# Design review: a heavy-chain-led antibody Fv against a sigma factor 70 region 1.1 domain

The most distinctive residue of this site is a phenylalanine on a helix of the target, lying among other nonpolar side chains and ringed by acidic ones. A binder here has to satisfy both greasy and charged surroundings. The target is the RNA polymerase sigma factor 70 region 1.1 domain-containing protein from unclassified Candidatus Eisenbacteria. The binder is an antibody Fv, a heavy and a light variable domain, with each chain numbered sequentially from its first residue.

All structures and binding outcomes below were computed by models, and none was measured in an experiment.

Target sequence: MVRLGKEDAEQLLKGKTPREIYEIVRDRVSKAPDASINDFFETLDWVVKEGYATEEELEAVEEENN

Starting binder sequence: VH: QVQLVQSGAEVKKPGSSVKVSCKASGGTISNIIISWVRQAPGQGLEWMGWILPFLSKGNYAQKFQGRVIITADESSNTAYMELNSLKSEDTAVYYCAKLSFDKDSALWSRLTFYMGIWGQGTMVTVSS VL: DIVLTQTPLSLPVSLGDQASISCRSSQSLEDDDGRSSLHWYLQKPGQSPKLLIYKVSNRASGVPDRFSGSGSGTDFTLKISRVEAEDLGVYFCSQTLTPFTITFGAGTKLELK

Folding the sequences together gives this model.
Amino acid sequence: MVRLGKEDAEQLLKGKTPREIYEIVRDRVSKAPDASINDFFETLDWVVKEGYATEEELEAVEEENN
Amino acid sequence: QVQLVQSGAEVKKPGSSVKVSCKASGGTISNIIISWVRQAPGQGLEWMGWILPFLSKGNYAQKFQGRVIITADESSNTAYMELNSLKSEDTAVYYCAKLSFDKDSALWSRLTFYMGIWGQGTMVTVSS
Amino acid sequence: DIVLTQTPLSLPVSLGDQASISCRSSQSLEDDDGRSSLHWYLQKPGQSPKLLIYKVSNRASGVPDRFSGSGSGTDFTLKISRVEAEDLGVYFCSQTLTPFTITFGAGTKLELK
């Protein structure tokens, strides 16, 4: 489940690095009162679908965190 | 490689609570999923719930809803499982485990998880 | 809840025997991509469980190739081609069909005759 509106997403995500995008998504999902782990993953899928980051770029960020 | 080290054995009376810790080393817990599983003496494995530490809310097995609280403290790199209103049937070894995955799907929401890394276990004995 | 039924519950063997353990699910474990979320763990005496096989047939790191997993849908099998002493213990199947509950089979104790 995406917690960002289109206009919010463009303003927040455009021009950001994959690390920054990951942290923005993490922060937004953590603040949503009914968010689940699946909402976080679905939001990452949406970020890739909309072209703000690639799957490989987000995987690299996740690898650095683990 | 992340390692999980759990707190020591506990003996508790019925009606009390226990809080078991699971400290990560060799990595940070912030973006890993920690799961809790218990095993009564001579019996099988029973999943209790999981947490992704940056989310403030655990996800619990229905059997334990209302009695278990799973939390994490990112600053101490430690996850916790608290079980309330203990009964003798809660006597068990309690394990934490990191959920692992390999990225074999284009979709993050379709990853399959499995328990790749386990803590050493914490014996909790509930007796009067 | 998804129920996993393991058979047999006890499997006496001699070293060098082939062993076979079954896990049957009360419902299909296939996801939308056709992959099954069925895993196997080995718990040796006095130890924590350890991942043995994930996603039906993938061996975890360090697991010898005498271990193999197979199956789909509701029926799954773990095979050991030649049992060694280090293989003794309790084998559990487990499912992680997202996004919900994790369940385990009751376990199969592999022990010497």

The phenylalanine is target F41. In the starting model, heavy I33, W108, S109 and F113 all packed against it. Nearby, target I37 was covered by heavy I33, W50, L52 and L55, while heavy F54 reached R26, S30 and F40. Heavy K103 formed a salt bridge with target E55, and heavy E74 formed one with target R26. Target D45 received backbone hydrogen bonds from heavy W108 and S109. The light chain made no listed contact.

## Heavy S105R

In the S105R mutant, recognition of the target was predicted to be about equal to that of the best design so far, the starting binder, which was kept. Position 105 is in CDR-H3. Its serine only grazed target E55, and the arginine did no more. Opposite charges can attract, but no salt bridge appeared in the model, which probably explains the flat result.

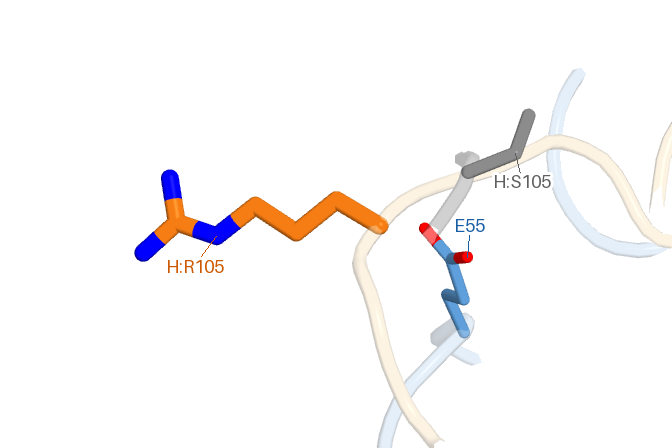
Heavy S105R beside target E55, with the old side chain in gray, the new one in orange and the target residue in blue. Throughout, dashed lines are the polar contacts of just the one model drawn; the text goes by what most predictions agree on, which may be fewer bonds.

## Heavy T28I

With T28I, in CDR-H1, binding was predicted to hold about steady, and the starting binder stayed in place. The threonine had a marginal contact with target N65, and so did the isoleucine. The substitution exchanged a polar side chain for a nonpolar one at the rim, where it probably had little to act on.

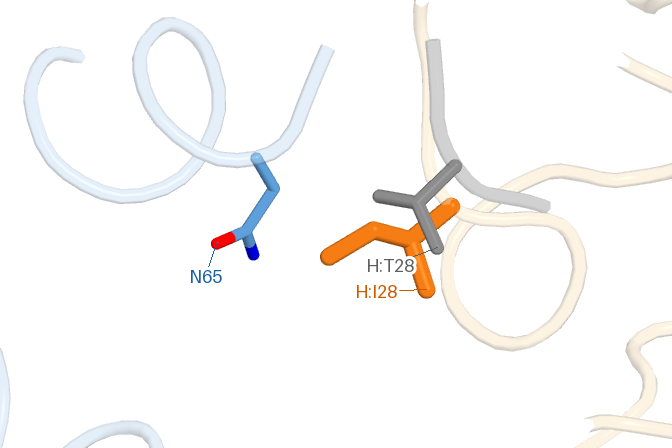
Heavy T28I and target N65.

## Heavy S30E

The S30E mutant was predicted to be about the same as the best design so far in binding, so it was not carried forward. Serine 30, in CDR-H1, had brushed target R26; the glutamate formed a salt bridge with it. In the same model, however, heavy E74 lost its own salt bridge with R26, and heavy K103 no longer packed on E55. Heavy N31 gained a hydrogen bond to the backbone of N65. The likely reading is that one acidic partner for R26 replaced another, with little net benefit.

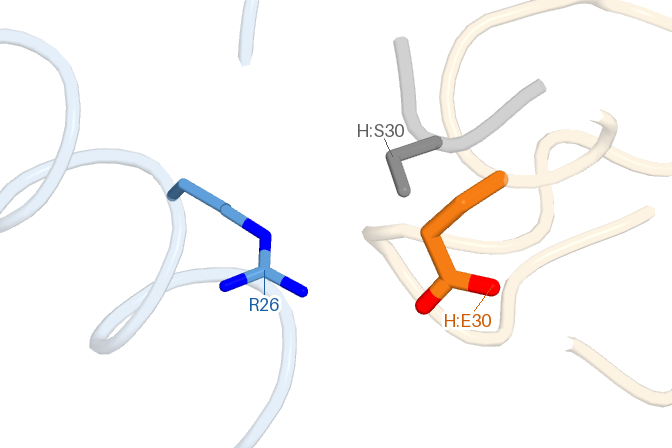
Heavy S30E and target R26.

## Heavy L52I

The binder bearing L52I was predicted to perform about like the best design so far, still the starting binder. Position 52 is in CDR-H2, and both leucine and isoleucine packed on target I37. Heavy L55 additionally reached F40, while the E74 salt bridge with R26 was lost. The two side chains are nonpolar and equal in size, which probably accounts for the similar result.

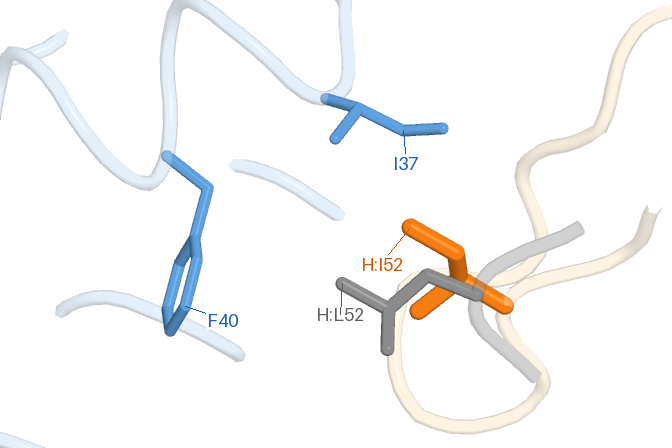
Heavy L52I with target I37 and F40.

## Heavy L52Y

With L52Y introduced, the predicted affinity of the binder for the target rose, and this mutant became the best design so far. The tyrosine kept the contact with target I37 that leucine had made. Around it, heavy F54 began packing on Y22 and its backbone hydrogen-bonded to R26, while heavy N31 hydrogen-bonded to the backbone of N65. Heavy L55 lost V29, and the E74 salt bridge with R26 disappeared. A larger, aromatic side chain may suit this nonpolar patch better than leucine or isoleucine, though its own listed contact did not change.

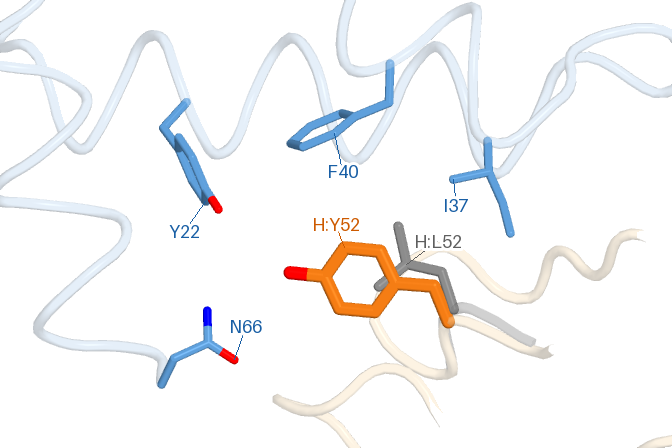
Heavy L52Y with target Y22, I37, F40 and N66.

## Heavy W50Y with heavy L55K

For W50Y and L55K together, both in CDR-H2, the modelled interface was likely worse than that of the best design so far, and neither substitution was kept. Y50 still packed on target I37, as W50 had. L55 had packed on R26, I37 and F40; K55 instead packed on S30 and hydrogen-bonded to the backbone of A32. Heavy F54 also lost Y22 and its backbone hydrogen bond to R26. Putting a charged lysine in place of a nonpolar leucine probably cost the patch some cover, but the pair does not show how much each substitution contributed.

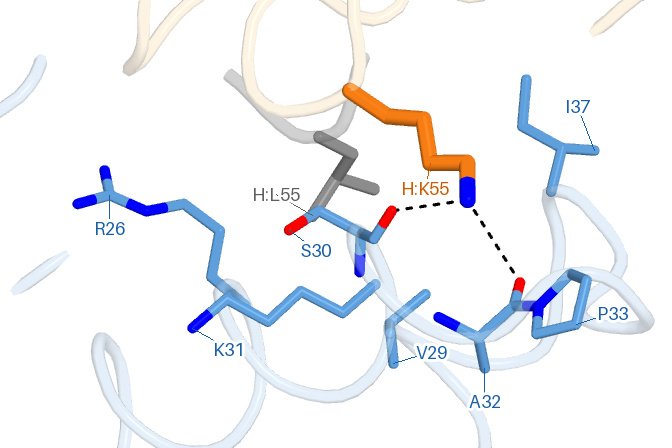
Heavy L55K with target R26, V29, S30, K31, A32, P33 and I37.

## Heavy Y52K with light F100N

In the mutant carrying heavy Y52K and light F100N, recognition of the target was predicted to be far poorer than in the best design so far, which stood unchanged. Heavy Y52 had packed on target I37, and light F100, in CDR-L3, on N38. The model could not place either new side chain with confidence. Both substitutions replaced an aromatic ring with a polar side chain, a plausible cause of the loss, but their effects cannot be separated.

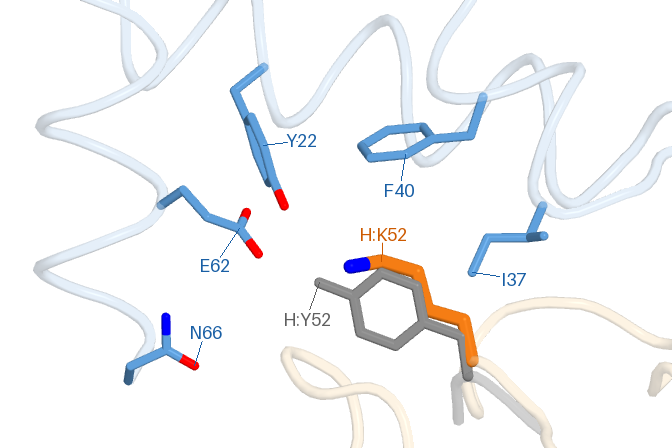
Heavy Y52K with target Y22, I37, F40, E62 and N66.

## Light F100Y

With light F100Y, binding was predicted to hold about steady, so the best design so far kept its phenylalanine. The tyrosine still packed on target N38 and added a hydrogen bond to it. Tyrosine retains the aromatic ring and adds a polar group, so the old contact probably survived for that reason. The extra bond brought no clear predicted gain.

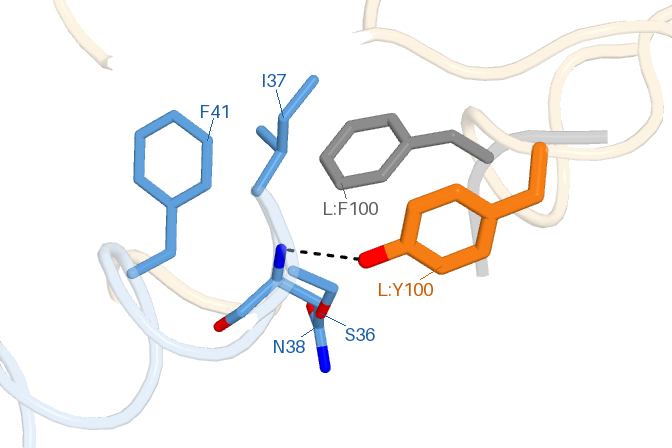
Light F100Y with target S36, I37, N38 and F41.

## Heavy F101I

The F101I mutant was predicted to be about the same as the best design so far in binding, and the phenylalanine stayed. In CDR-H3, F101 had packed on target E62, whereas I101 made no steady contact. Heavy N31 also stopped packing on N65. An aromatic ring against an acidic side chain was probably contributing little here.

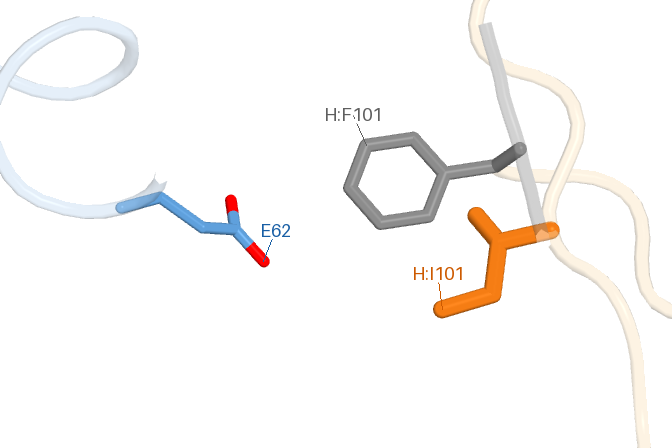
Heavy F101I and target E62.

## Heavy G58R

The binder bearing G58R was predicted to outperform the best design so far, and it took that place with L52Y retained. Position 58 is at the end of CDR-H2. The glycine had only grazed target I37, and the arginine made no steady contact at all. Neighbouring heavy K57 even lost its packing on A35. The contacts do not explain this gain.

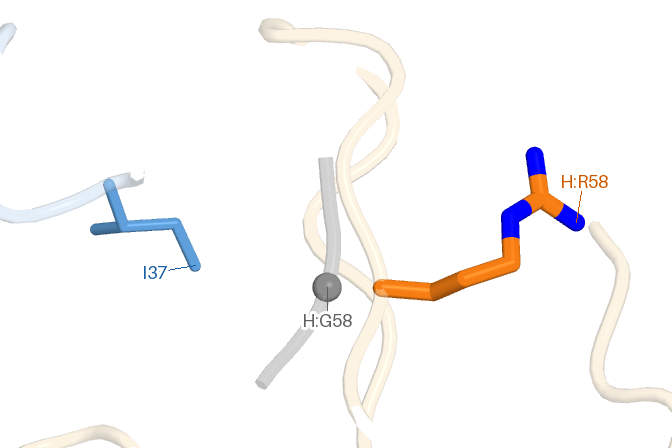
Heavy G58R and target I37.

## Heavy W108F with light F100Y

With heavy W108F and light F100Y introduced, the predicted affinity of the binder for the target rose, and both substitutions were carried forward in the new best design so far. In CDR-H3, F108 kept W108's packing on target F41, L44, L58, E59 and E62 and its backbone hydrogen bond to D45, and added E55. Light Y100 hydrogen-bonded to the backbone of I37, where F100 had merely grazed N38. Heavy F101 and S109 now packed on F41, though F113 no longer did, and the backbone of heavy L55 hydrogen-bonded to S30.

The smaller aromatic ring probably fitted the nonpolar pocket well. Light F100Y alone had been about neutral, but in an earlier background, so the gain cannot be assigned to W108F with certainty.

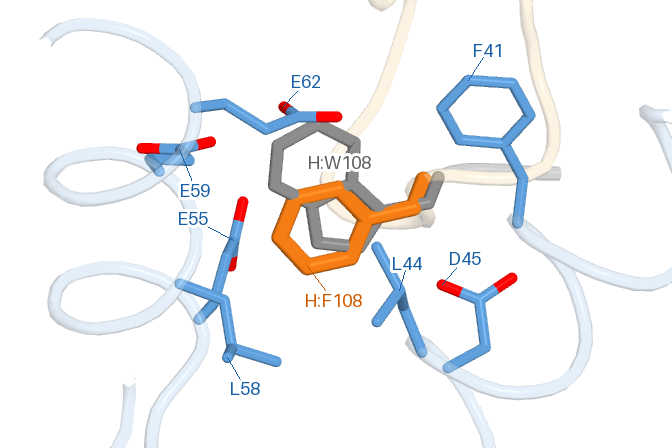
Heavy W108F with target F41, L44, D45, E55, L58, E59 and E62.

## Heavy S109D

For S109D, in CDR-H3, the modelled interface was likely far worse than that of the best design so far, and serine was retained. S109 had packed on target F41 and E42 and hydrogen-bonded to D45, including through its backbone. D109 made no steady contact. Heavy F108 also lost its backbone hydrogen bond to D45, and heavy K103 moved its salt bridge from E55 to E62. The likely reason is charge: an aspartate was placed against target residues that are themselves acidic.

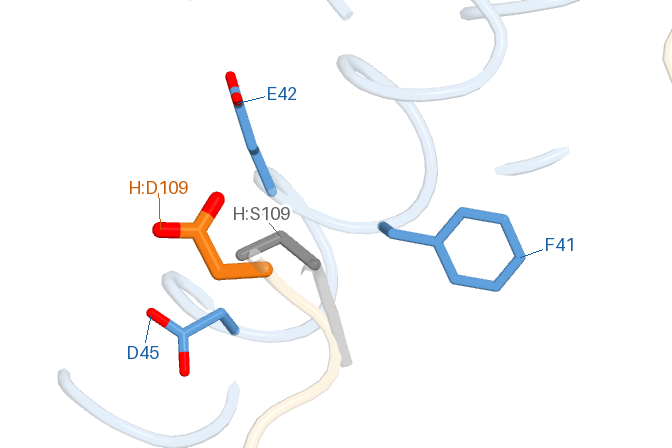
Heavy S109D with target F41, E42 and D45.

## Heavy L111V with light Y100R

In the mutant carrying heavy L111V and light Y100R, recognition of the target was predicted to be poorer than in the best design so far, which was left as it was. V111, in CDR-H3, still packed on target F41 as leucine had. Light R100 lost Y100's hydrogen bond to the backbone of I37 and only skimmed S36. Heavy L55 lost its backbone hydrogen bond to S30, and heavy F108 its packing on E62. Exchanging an aromatic side chain for a charged one may have mattered more, but the pair leaves this open.

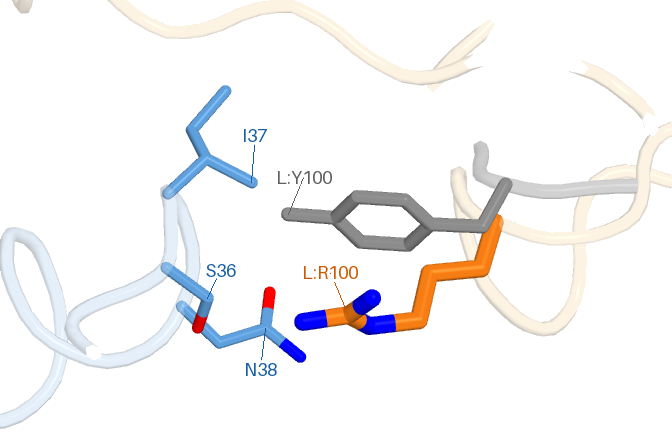
Light Y100R with target S36, I37 and N38.

## Heavy L55V with light Y100V

With heavy L55V and light Y100V, binding was predicted to weaken greatly, and neither was kept. V55 still packed on target R26, V29 and F40 but lost I37 and the backbone hydrogen bond to S30. Light V100 lost the hydrogen bond to I37's backbone and barely met N38. New packing by heavy Y52 on F40, and by heavy K57 on S30 and A35, did not compensate. Both valines are smaller than the residues they replaced, so lost cover is a likely cause, shared in unknown proportion.

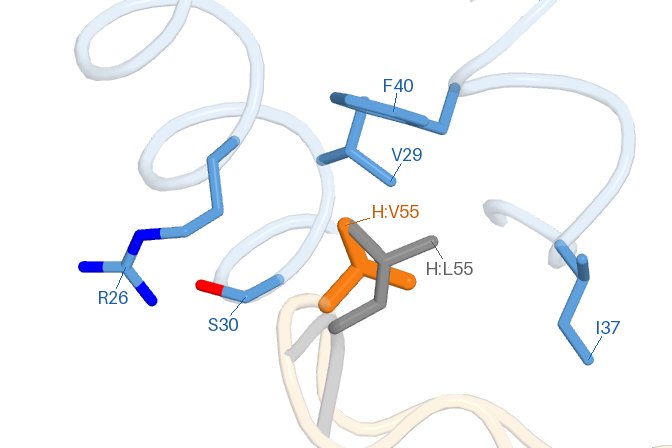
Heavy L55V with target R26, V29, S30, I37 and F40.

## Heavy L107S

The L107S mutant was predicted to be about the same as the best design so far in binding, and leucine was retained. L107, in CDR-H3, had packed on target D45; S107 only grazed D45 and E55. Light Y100 gained packing on S36, while heavy N31 lost N65. A nonpolar side chain beside an acidic residue was probably worth little, so losing it cost little.

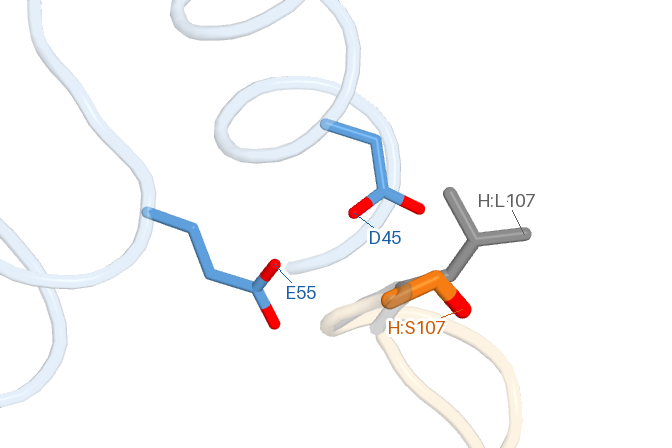
Heavy L107S with target D45 and E55.

## The overall best design

The overall best design carried heavy L52Y, G58R and W108F with light F100Y. It was predicted to bind far better than the starting binder, through an interface modelled with confidence.

Final binder sequence: VH: QVQLVQSGAEVKKPGSSVKVSCKASGGTISNIIISWVRQAPGQGLEWMGWIYPFLSKRNYAQKFQGRVIITADESSNTAYMELNSLKSEDTAVYYCAKLSFDKDSALFSRLTFYMGIWGQGTMVTVSS VL: DIVLTQTPLSLPVSLGDQASISCRSSQSLEDDDGRSSLHWYLQKPGQSPKLLIYKVSNRASGVPDRFSGSGSGTDFTLKISRVEAEDLGVYFCSQTLTPYTITFGAGTKLELK

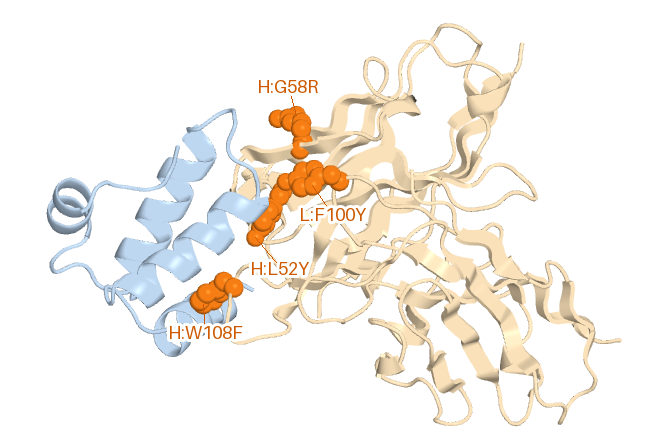
The whole final complex, with the target in pale blue, the binder in pale orange and the side chains that differ from the start as orange spheres.

## What this target wants from a binder

The predictions favored a heavy-chain interface built around target I37, F40 and F41. At heavy 52, an aromatic tyrosine was preferred to leucine or isoleucine, and lysine appeared only in a pair that fared far worse. At heavy 55, leucine is the safer choice: lysine and valine each featured in a losing pair. Heavy 108 suits an aromatic side chain, with phenylalanine favored over tryptophan only as part of a pair.

Heavy 109 gave the clearest warning. It wants a small, uncharged side chain such as serine beside target E42 and D45, and aspartate there should be avoided. Heavy K103 was never changed, but its salt bridges with target E55 and E59 make a basic residue sensible. Arginine at heavy 58 was favored for reasons the contacts do not show.

At light 100, phenylalanine and tyrosine were about equal when compared directly, while asparagine, arginine and valine all came in losing pairs, so an aromatic residue is the cautious choice. Heavy 28, 30, 101, 105 and 107 tolerated the single substitutions tried, which makes them less likely places to find a large gain, though other side chains there remain untested.